Designing a nanobody against a PPC domain-containing protein

This site on a PPC domain-containing protein from the Terrabacteria group mixes aromatic rings with histidines, charged side chains and a loop rich in small residues. A binder has to cover the nonpolar surfaces without stripping water from polar groups that then find no partner. The structures and outcomes here all come from computer prediction and have not been tested experimentally.

Target sequence: MEYSTIDGTHYLRVAKGESVPQAIIELCRREHVGAAQITGIGACSEATISTWIAERADFTDHTVNGTLEMVALTGNITRNAEGEPHLHAHAVFSYLDAAGRPALIAGHVKDITIGYTGEIVIRPAGETIGRKWDDAAGIDVWDLPHSTTVDLR

Starting nanobody: QVQLVETGGGLVQPGGSLRLSCAASGFTSRIFLTGWARQVPGKGLEWVSYIFRNGDKWYQDSVKGRFTISRDNAKSTVYLQMNSLKPEDTAVYYCATKTGIGDYLDLETSWGQGTQVTVSS

Computed backbone of the complex, before any changes:
């Protein structure tokens, strides 16, 4: 991978055969990113998304191989309870199916392997956003510093 | 660790009703969902119904409209009301939880001891 920092924004080029999540996390570790916005595009050889399967009461990975356009990657960086960078990202991929027809998949990203180039922008917040357990949602959510709470009715 | 105790199984005639109870204890703060899976004789384990922490519910198609899942937060107990029971509902019913153990996609399952439900003439 290769990156430059310009006016506090990181521009990341992910090379053929490299993992997009792994490259983002490595950059965030090196640059001490505590919170960020992530956007990107690219061409991929493999994408793995995770989907809730109700009949299994669990998440199941779904992997597509081939020539994929990463039409959109969007996400954020936070710090987990161990203080490590945590990527939460969703993406959209286009490809040709076995019959040569255009197809799309989209969802929560587990991994993305670049087949040509990945072009990722990382916009740091200048502070750290953590994660905390939310009793109402039953999941970890953002732990916002200096937060304002508004009741939307 | 989450501990689960089921009650309410038994023998009932077709068309009858039973109410299963599942009391949870231990580290319940990270429970993502609680529900019921059943072991049908000669078949695999299948999920019947579960309730998410946020109150959303899921039912298997074969029980939809006959079974109702509910939760009493004060008692840390989940109930399965089983109406219009059929011989095909005969199974060992296990209470189970899915608990977050890191990333919200990483779930650990805890199981109860099981309770027998028998629907027979």
């Amino acid at each position: 991978m290769e990156y430059s920092t310009i006016d506090g924004t990181h521009y990341l080029r992910v090379a053929k055969g490299e993992s997009v999540p792994q490259a983002i996390i490595e950059l965030c570790r090196r640059e001490h990113v505590g919170a960020a916005q992530i956007t990107g595009i690219g061409a991929c050889s493999e994408a793995t998304i995770s989907t809730w399967i109700a009949e299994r009461a669990d998440f199941t990975d779904h992997t597509v191989n081939g020539t994929l356009e990463m039409v959109a990657l969007t996400g954020n960086i936070t710090r987990n309870a161990e203080g490590e960078p945590h990527l939460h990202a969703h993406a959209v991929f286009s490809y040709l199916d076995a019959a040569g027809r255009p197809a799309l998949i989209a969802g929560h990203v587990k991994d993305i392997t670049i087949g040509y180039t990945g072009e990722i922008v990382i916009r740091p917040a200048g502070e750290t956003i953590g994660r905390k357990w939310d009793d109402a949602a039953g999941i970890d959510v953002w732990d916002l510093p200096h937060s304002t709470t508004v009741d939307l009715r | 660790q989450v501990q689960l105790v089921e009650t309410g199984g038994g023998l009932v005639q077709p068309g009858g009703s039973l109410r299963l109870s599942c009391a949870a204890s231990g580290f319940t703060s990270r429970i993502f969902l609680t529900g019921w899976a059943r072991q049908v004789p000669g078949k695999g384990l299948e999920w019947v119904s579960y309730i998410f922490r946020n109150g959303d519910k899921w039912y298997q198609d074969s029980v939809k409209g006959r079974f109702t899942i509910s939760r009493d937060n004060a008692k840390s107990t989940v109930y399965l009301q089983m109406n219009s029971l059929k011989p095909e509902d005969t199974a060992v019913y296990y209470c189970a939880t899915k608990t977050g153990i890191g990333d919200y996609l990483d779930l650990e399952t805890s199981w109860g001891q099981g309770t027998q439900v028998t629907v027979s003439s």

Numbering runs sequentially along each chain and follows no antibody scheme. Every swap is in the nanobody, whose binding loops are CDR1, CDR2 and CDR3. Each variant is built on and compared with the current lead, initially the starting design.

What happens on swapping phenylalanine 52 to leucine in CDR2?

Prediction: The modelled interface holds level, and the swap is not kept. Phenylalanine rests against the target's Trp52, whereas leucine finds no steady partner, so this ring contact appears dispensable.

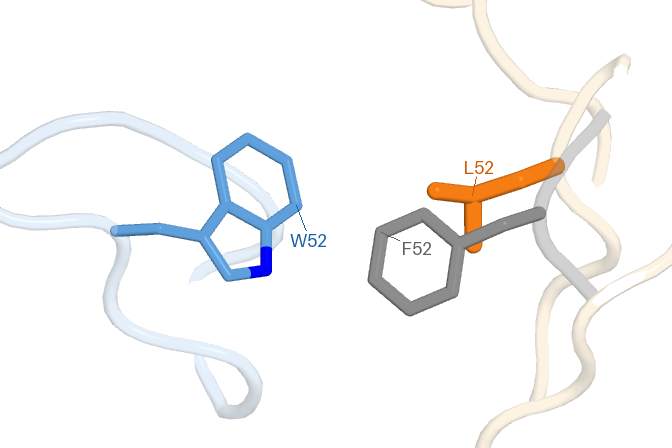
Phenylalanine 52 to leucine beside target Trp52, with the old side chain gray, the new one orange and the target residue blue. Here and below, any dashes link polar atoms that lie close in one sampled model; the description keeps to bonds found in a majority of the models.

How does aspartate 103 to glutamate in CDR3 fare?

Prediction: Predicted binding is essentially unchanged, and aspartate stays. The longer acid touches target His86 without the former hydrogen bond. Binder Tyr104 gains a hydrogen bond to target His88 but leaves target Phe59, so gains and losses may cancel.

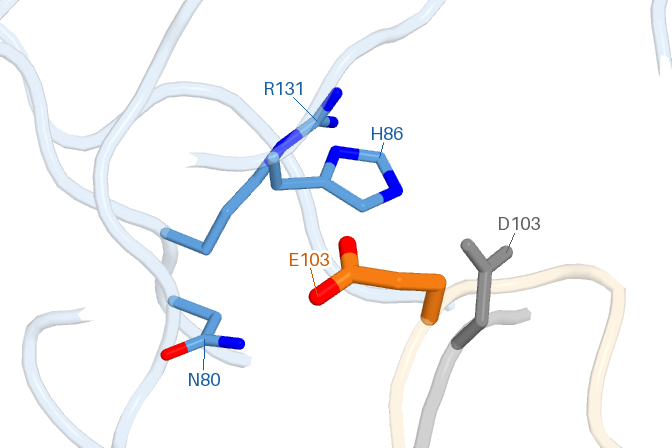
Aspartate 103 to glutamate, with target Asn80, His86 and Arg131.

What follows from changing leucine 107 to alanine in CDR3?

Prediction: The swap is predicted to be harmless but is not adopted. Leucine lies against target Trp52 and Phe59, and alanine holds neither, suggesting that this nonpolar contact contributes little.

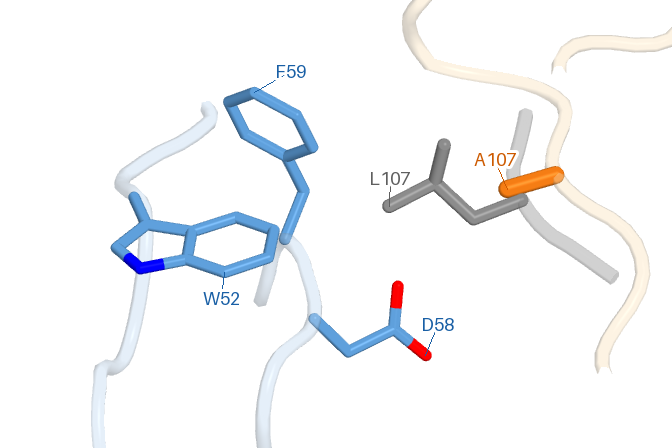
Leucine 107 to alanine, with target Trp52, Asp58 and Phe59.

What does tryptophan 58 to tyrosine in CDR2 do?

Prediction: The modelled interface is about as good, leaving the current lead in place. Tryptophan covers Ala54 and Glu55 in a target helix. The smaller ring reaches only Ala54, which seems sufficient.

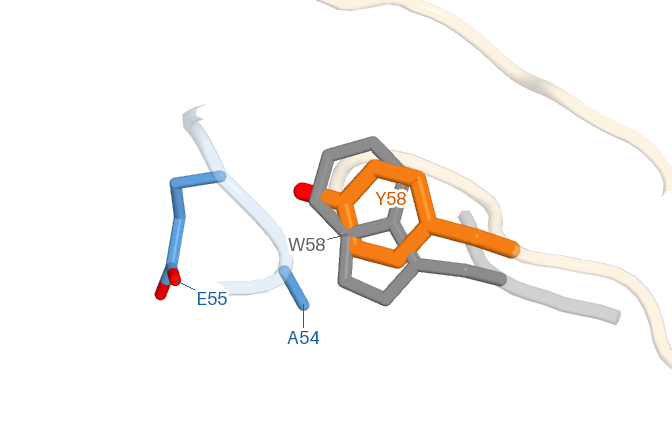
Tryptophan 58 to tyrosine, with target Ala54 and Glu55.

What about tyrosine 50 to glutamate in CDR2?

Prediction: Predicted binding is greatly reduced, so tyrosine stays. It sits against target Trp52, Ala54 and Ala57, hydrogen bonding to Trp52 and the Ala54 backbone. With glutamate, the nanobody cannot be placed reliably. A charged group is probably a poor substitute for a ring among these largely nonpolar neighbors.

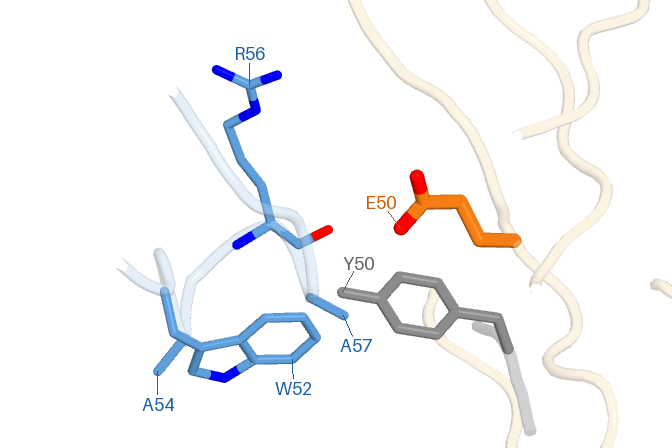
Tyrosine 50 to glutamate, with target Trp52, Ala54, Arg56 and Ala57.

How does the design respond to leucine 105 to alanine in CDR3?

Prediction: Predicted binding hardly moves, and the swap is set aside. Alanine keeps leucine's contact with target Phe59 but loses target His108. A new salt bridge between binder Asp106 and target Lys110 may compensate.

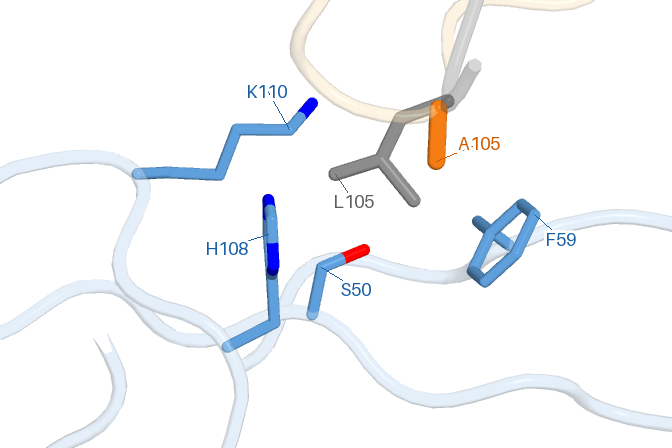
Leucine 105 to alanine, with target Ser50, Phe59, His108 and Lys110.

What is the effect of leucine 107 to phenylalanine?

Prediction: The swap is predicted to be neutral, so leucine remains. The ring touches target Phe59 but gives up target Trp52, and binder Tyr50 and Tyr104 lose some contacts. Taken with the alanine result, this suggests that size matters little here.

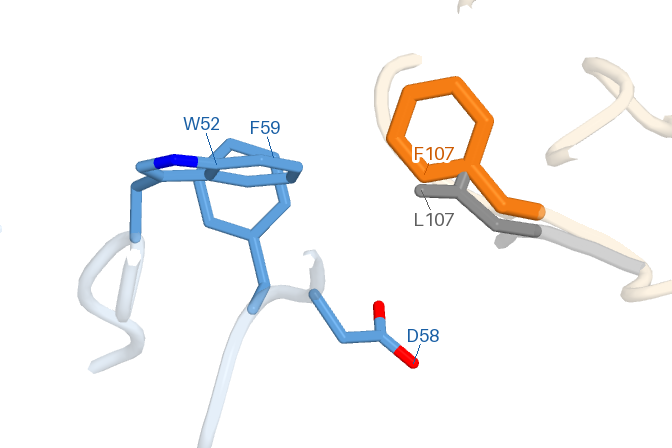
Leucine 107 to phenylalanine, with target Trp52, Asp58 and Phe59.

What happens with leucine 105 to threonine?

Prediction: The modelled interface improves, and this variant becomes the current lead. Threonine still touches target Phe59 and His108, adds target Ser50 and hydrogen bonds to target Lys110. Nearby, binder Asp103 bonds to target His108, and binder Asp106 forms a salt bridge with Lys110. Alanine produced that bridge without benefit, so threonine's hydroxyl is the likelier source of the gain.

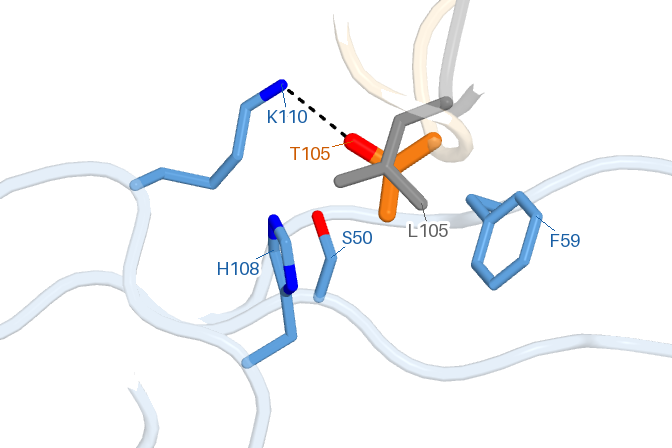
Leucine 105 to threonine, with target Ser50, Phe59, His108 and Lys110.

How does arginine 53 to glycine in CDR2 fare?

Prediction: The swap is predicted to be helpful and is carried forward. Arginine lies against target Trp133, Ala137 and Gly138, with a salt bridge and a backbone hydrogen bond to target Asp135. Glycine only grazes that loop, while binder Asn54 now meets target Ala137 and binder Phe32 reaches target Phe59. The lost contacts do not explain a gain, but removing bulk may let the neighbors settle better.

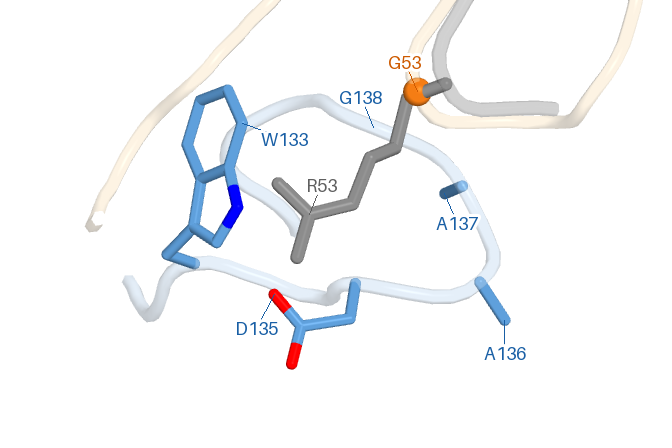
Arginine 53 to glycine, with target Trp133 and Asp135 through Gly138.

What comes of combining arginine 30 to methionine in CDR1, asparagine 54 to valine in CDR2, and tyrosine 104 to glutamine and leucine 107 to phenylalanine in CDR3?

Prediction: The modelled interface deteriorates, and none is kept. Methionine retains target Trp133 but loses the salt bridge to target Asp140. Glutamine hydrogen bonds to target His88 and the Asp140 backbone, giving up tyrosine's packing against target Phe59, His88 and His108. The other swaps preserve their contacts. Either loss could matter, but the effects cannot be separated.

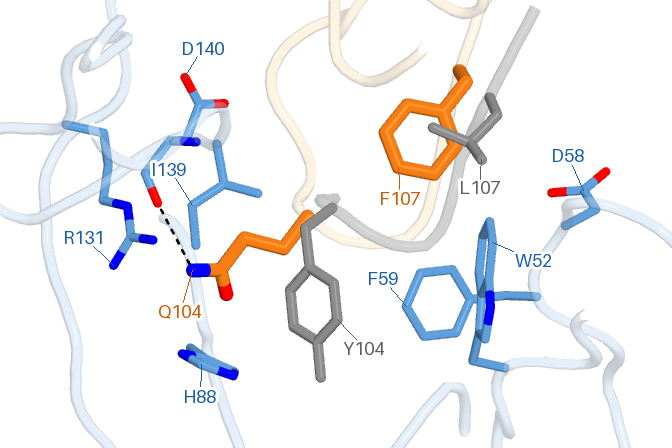
Tyrosine 104 to glutamine and leucine 107 to phenylalanine, with target Trp52, Phe59, His88 and Asp140.

What does glycine 100 to arginine in CDR3 do?

Prediction: Predicted binding is about the same, and the current lead stands. Where glycine had no lasting contact, arginine stretches along target Trp133, Gly138 and Ile139 and hydrogen bonds to the Gly138 backbone. Binder Phe32 loses target Phe59 and Ile139, so the two side chains may compete for room.

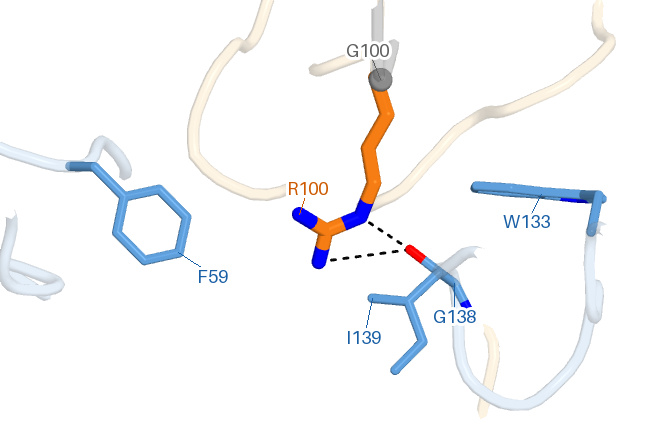
Glycine 100 to arginine, with target Phe59, Trp133, Gly138 and Ile139.

How does tryptophan 58 to tyrosine fare in the current lead?

Prediction: Again it is predicted to be harmless and is not adopted. As before, tyrosine keeps target Ala54 and loses target Glu55 at no apparent cost.

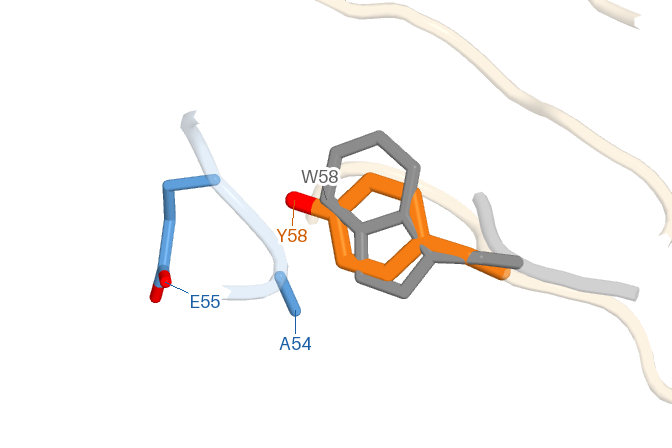
Tryptophan 58 to tyrosine, with target Ala54 and Glu55.

What comes of combining phenylalanine 32 to leucine in CDR1 with tryptophan 58 to tyrosine, glycine 100 to arginine and tyrosine 104 to aspartate?

Prediction: Predicted binding is improved, and all four swaps enter the current lead. Leucine keeps target Trp52 and adds Gly138, leaving target Phe59 and Ile139 to the arginine, which also reaches target Trp133 and bonds to the Gly138 backbone. Aspartate loses the ring's packing but keeps a hydrogen bond to target His108 and adds a salt bridge to target Lys110. Binder Tyr58 covers the same helix residues as tryptophan did.

The swaps at 58 and 100 were neutral alone. Leucine may make room for arginine, or the new charge pair may help, but neither idea is tested separately.

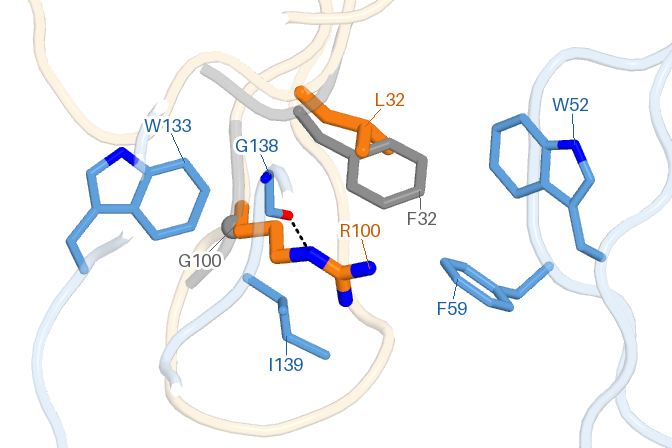
Phenylalanine 32 to leucine and glycine 100 to arginine, with target Trp52, Phe59, Trp133, Gly138 and Ile139.

What follows from changing glycine 53 to arginine?

Prediction: The modelled interface deteriorates sharply, so glycine stays. Arginine regains its salt bridge to target Asp135 and its packing along the loop that glycine only brushes. However, binder Leu32, Asn54 and Arg100 lose packing against target Gly138, Ala136 and Phe59, respectively. This supports the idea that bulk here unsettles the neighbors.

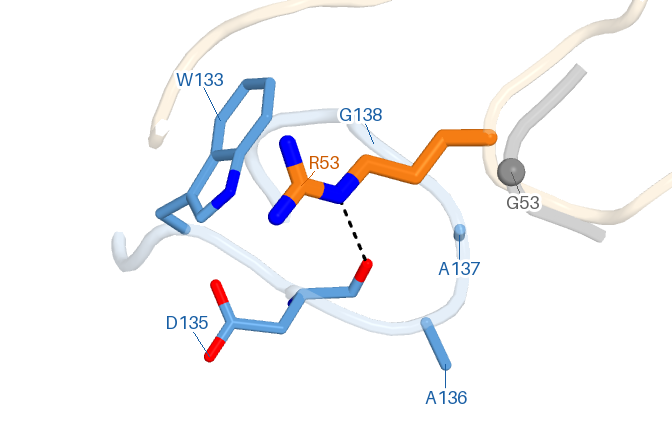
Glycine 53 to arginine, with target Trp133 and Asp135 through Gly138.

What about leucine 32 to asparagine, glycine 53 to lysine, asparagine 54 to tryptophan and arginine 100 to phenylalanine together?

Prediction: The set is predicted to be very harmful and is dropped. Binder Asn32 loses target Trp52, tryptophan loses the backbone hydrogen bond to target Ala136, and phenylalanine packs much like arginine without bonding to target Gly138. Lysine pairs with target Asp135, echoing the unfavorable arginine at 53, although no single swap can be blamed.

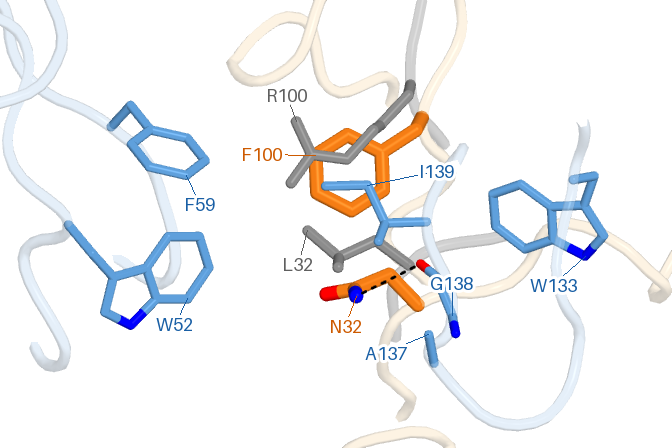
Arginine 100 to phenylalanine and leucine 32 to asparagine, with target Trp52, Phe59, Trp133 and Gly138.

How do leucine 32 to phenylalanine, tyrosine 58 to tryptophan, aspartate 104 to tyrosine and threonine 105 to isoleucine fare together?

Prediction: Predicted binding is reduced, and the current lead stands. Binder positions 32 and 58 keep their partners. Tyrosine and isoleucine add packing around target Phe59 and His108, but these positions lose their polar bonds to target His108 and Lys110. Extra nonpolar contact seems not to replace those bonds, though the grouped swaps leave this uncertain.

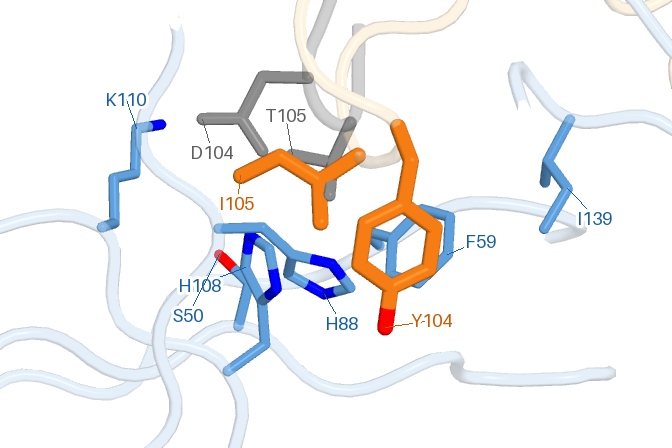
Threonine 105 to isoleucine and aspartate 104 to tyrosine, with target Phe59, His88, His108 and Lys110.

What happens with leucine 32 to isoleucine, tyrosine 50 to serine, phenylalanine 52 to tryptophan and arginine 100 to asparagine?

Prediction: The modelled interface deteriorates severely, and the set is discarded. The replaced residues covered target Trp52, Phe59 and Trp133, but no dependable arrangement emerges from which to read new contacts. Losing binder Tyr50 is a plausible cause, given the glutamate result, though the other swaps may contribute.

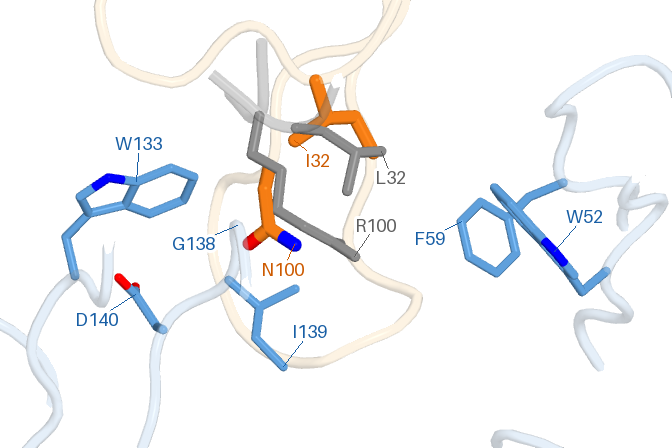
Arginine 100 to asparagine and leucine 32 to isoleucine, with target Trp52, Phe59, Trp133 and Ile139.

What is the effect of arginine 100 to phenylalanine alone?

Prediction: Predicted binding is effectively unchanged, and arginine stays. Phenylalanine covers the same target residues, Phe59, Trp133 and Ile139, without the hydrogen bond to the Gly138 backbone. Neither that bond nor the positive charge appears essential.

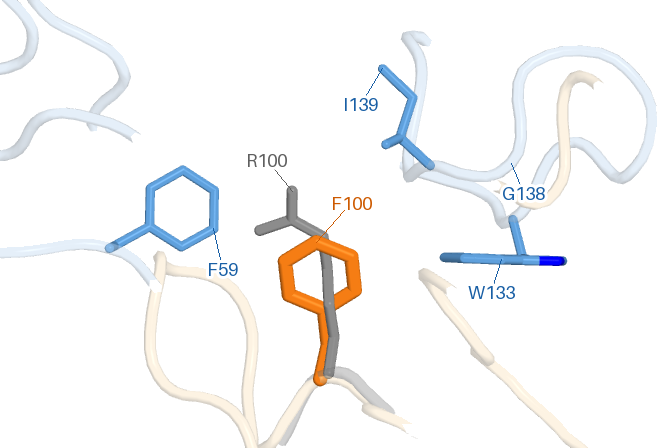
Arginine 100 to phenylalanine, with target Phe59, Trp133, Gly138 and Ile139.

The best design overall carries phenylalanine 32 to leucine, arginine 53 to glycine, tryptophan 58 to tyrosine, glycine 100 to arginine, tyrosine 104 to aspartate and leucine 105 to threonine. Its interface is modelled with confidence, and predicted binding is greatly improved over the start.

Final sequence: QVQLVETGGGLVQPGGSLRLSCAASGFTSRILLTGWARQVPGKGLEWVSYIFGNGDKYYQDSVKGRFTISRDNAKSTVYLQMNSLKPEDTAVYYCATKTRIGDDTDLETSWGQGTQVTVSS

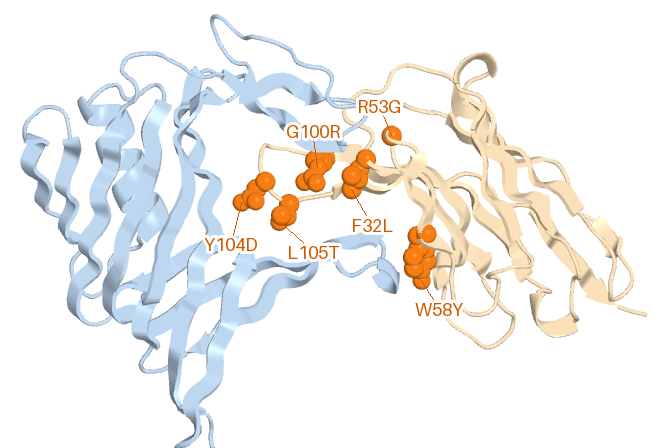
The whole final complex, with the target pale blue, the binder pale orange and side chains that differ from the start as orange spheres.

The predictions favor a binder that surrounds the target's Trp52 and adjoining helix with nonpolar and aromatic side chains. Binder Tyr50, offering both a ring and a hydroxyl, appears central, alongside Leu32, Leu33 and framework Trp47. Binder positions 52, 58 and 107 tolerate the nonpolar or aromatic alternatives tried singly. At 100, either arginine or phenylalanine can cover target Phe59, Trp133 and Ile139 when the binder has leucine at 32.

Near target His108 and Lys110, the predictions favor short polar side chains: threonine at binder position 105 and, on evidence from combined swaps only, aspartate at 104. Binder Arg30 and Lys98 supply salt bridges to target Asp140 and Asp58, though their individual worth is untested. Binder position 53 does best as glycine among the residues tried. The changes to avoid are removing the ring at 50, trading the polar pair at 104 and 105 for nonpolar bulk, and placing a long basic side chain at 53, even though it makes a salt bridge there.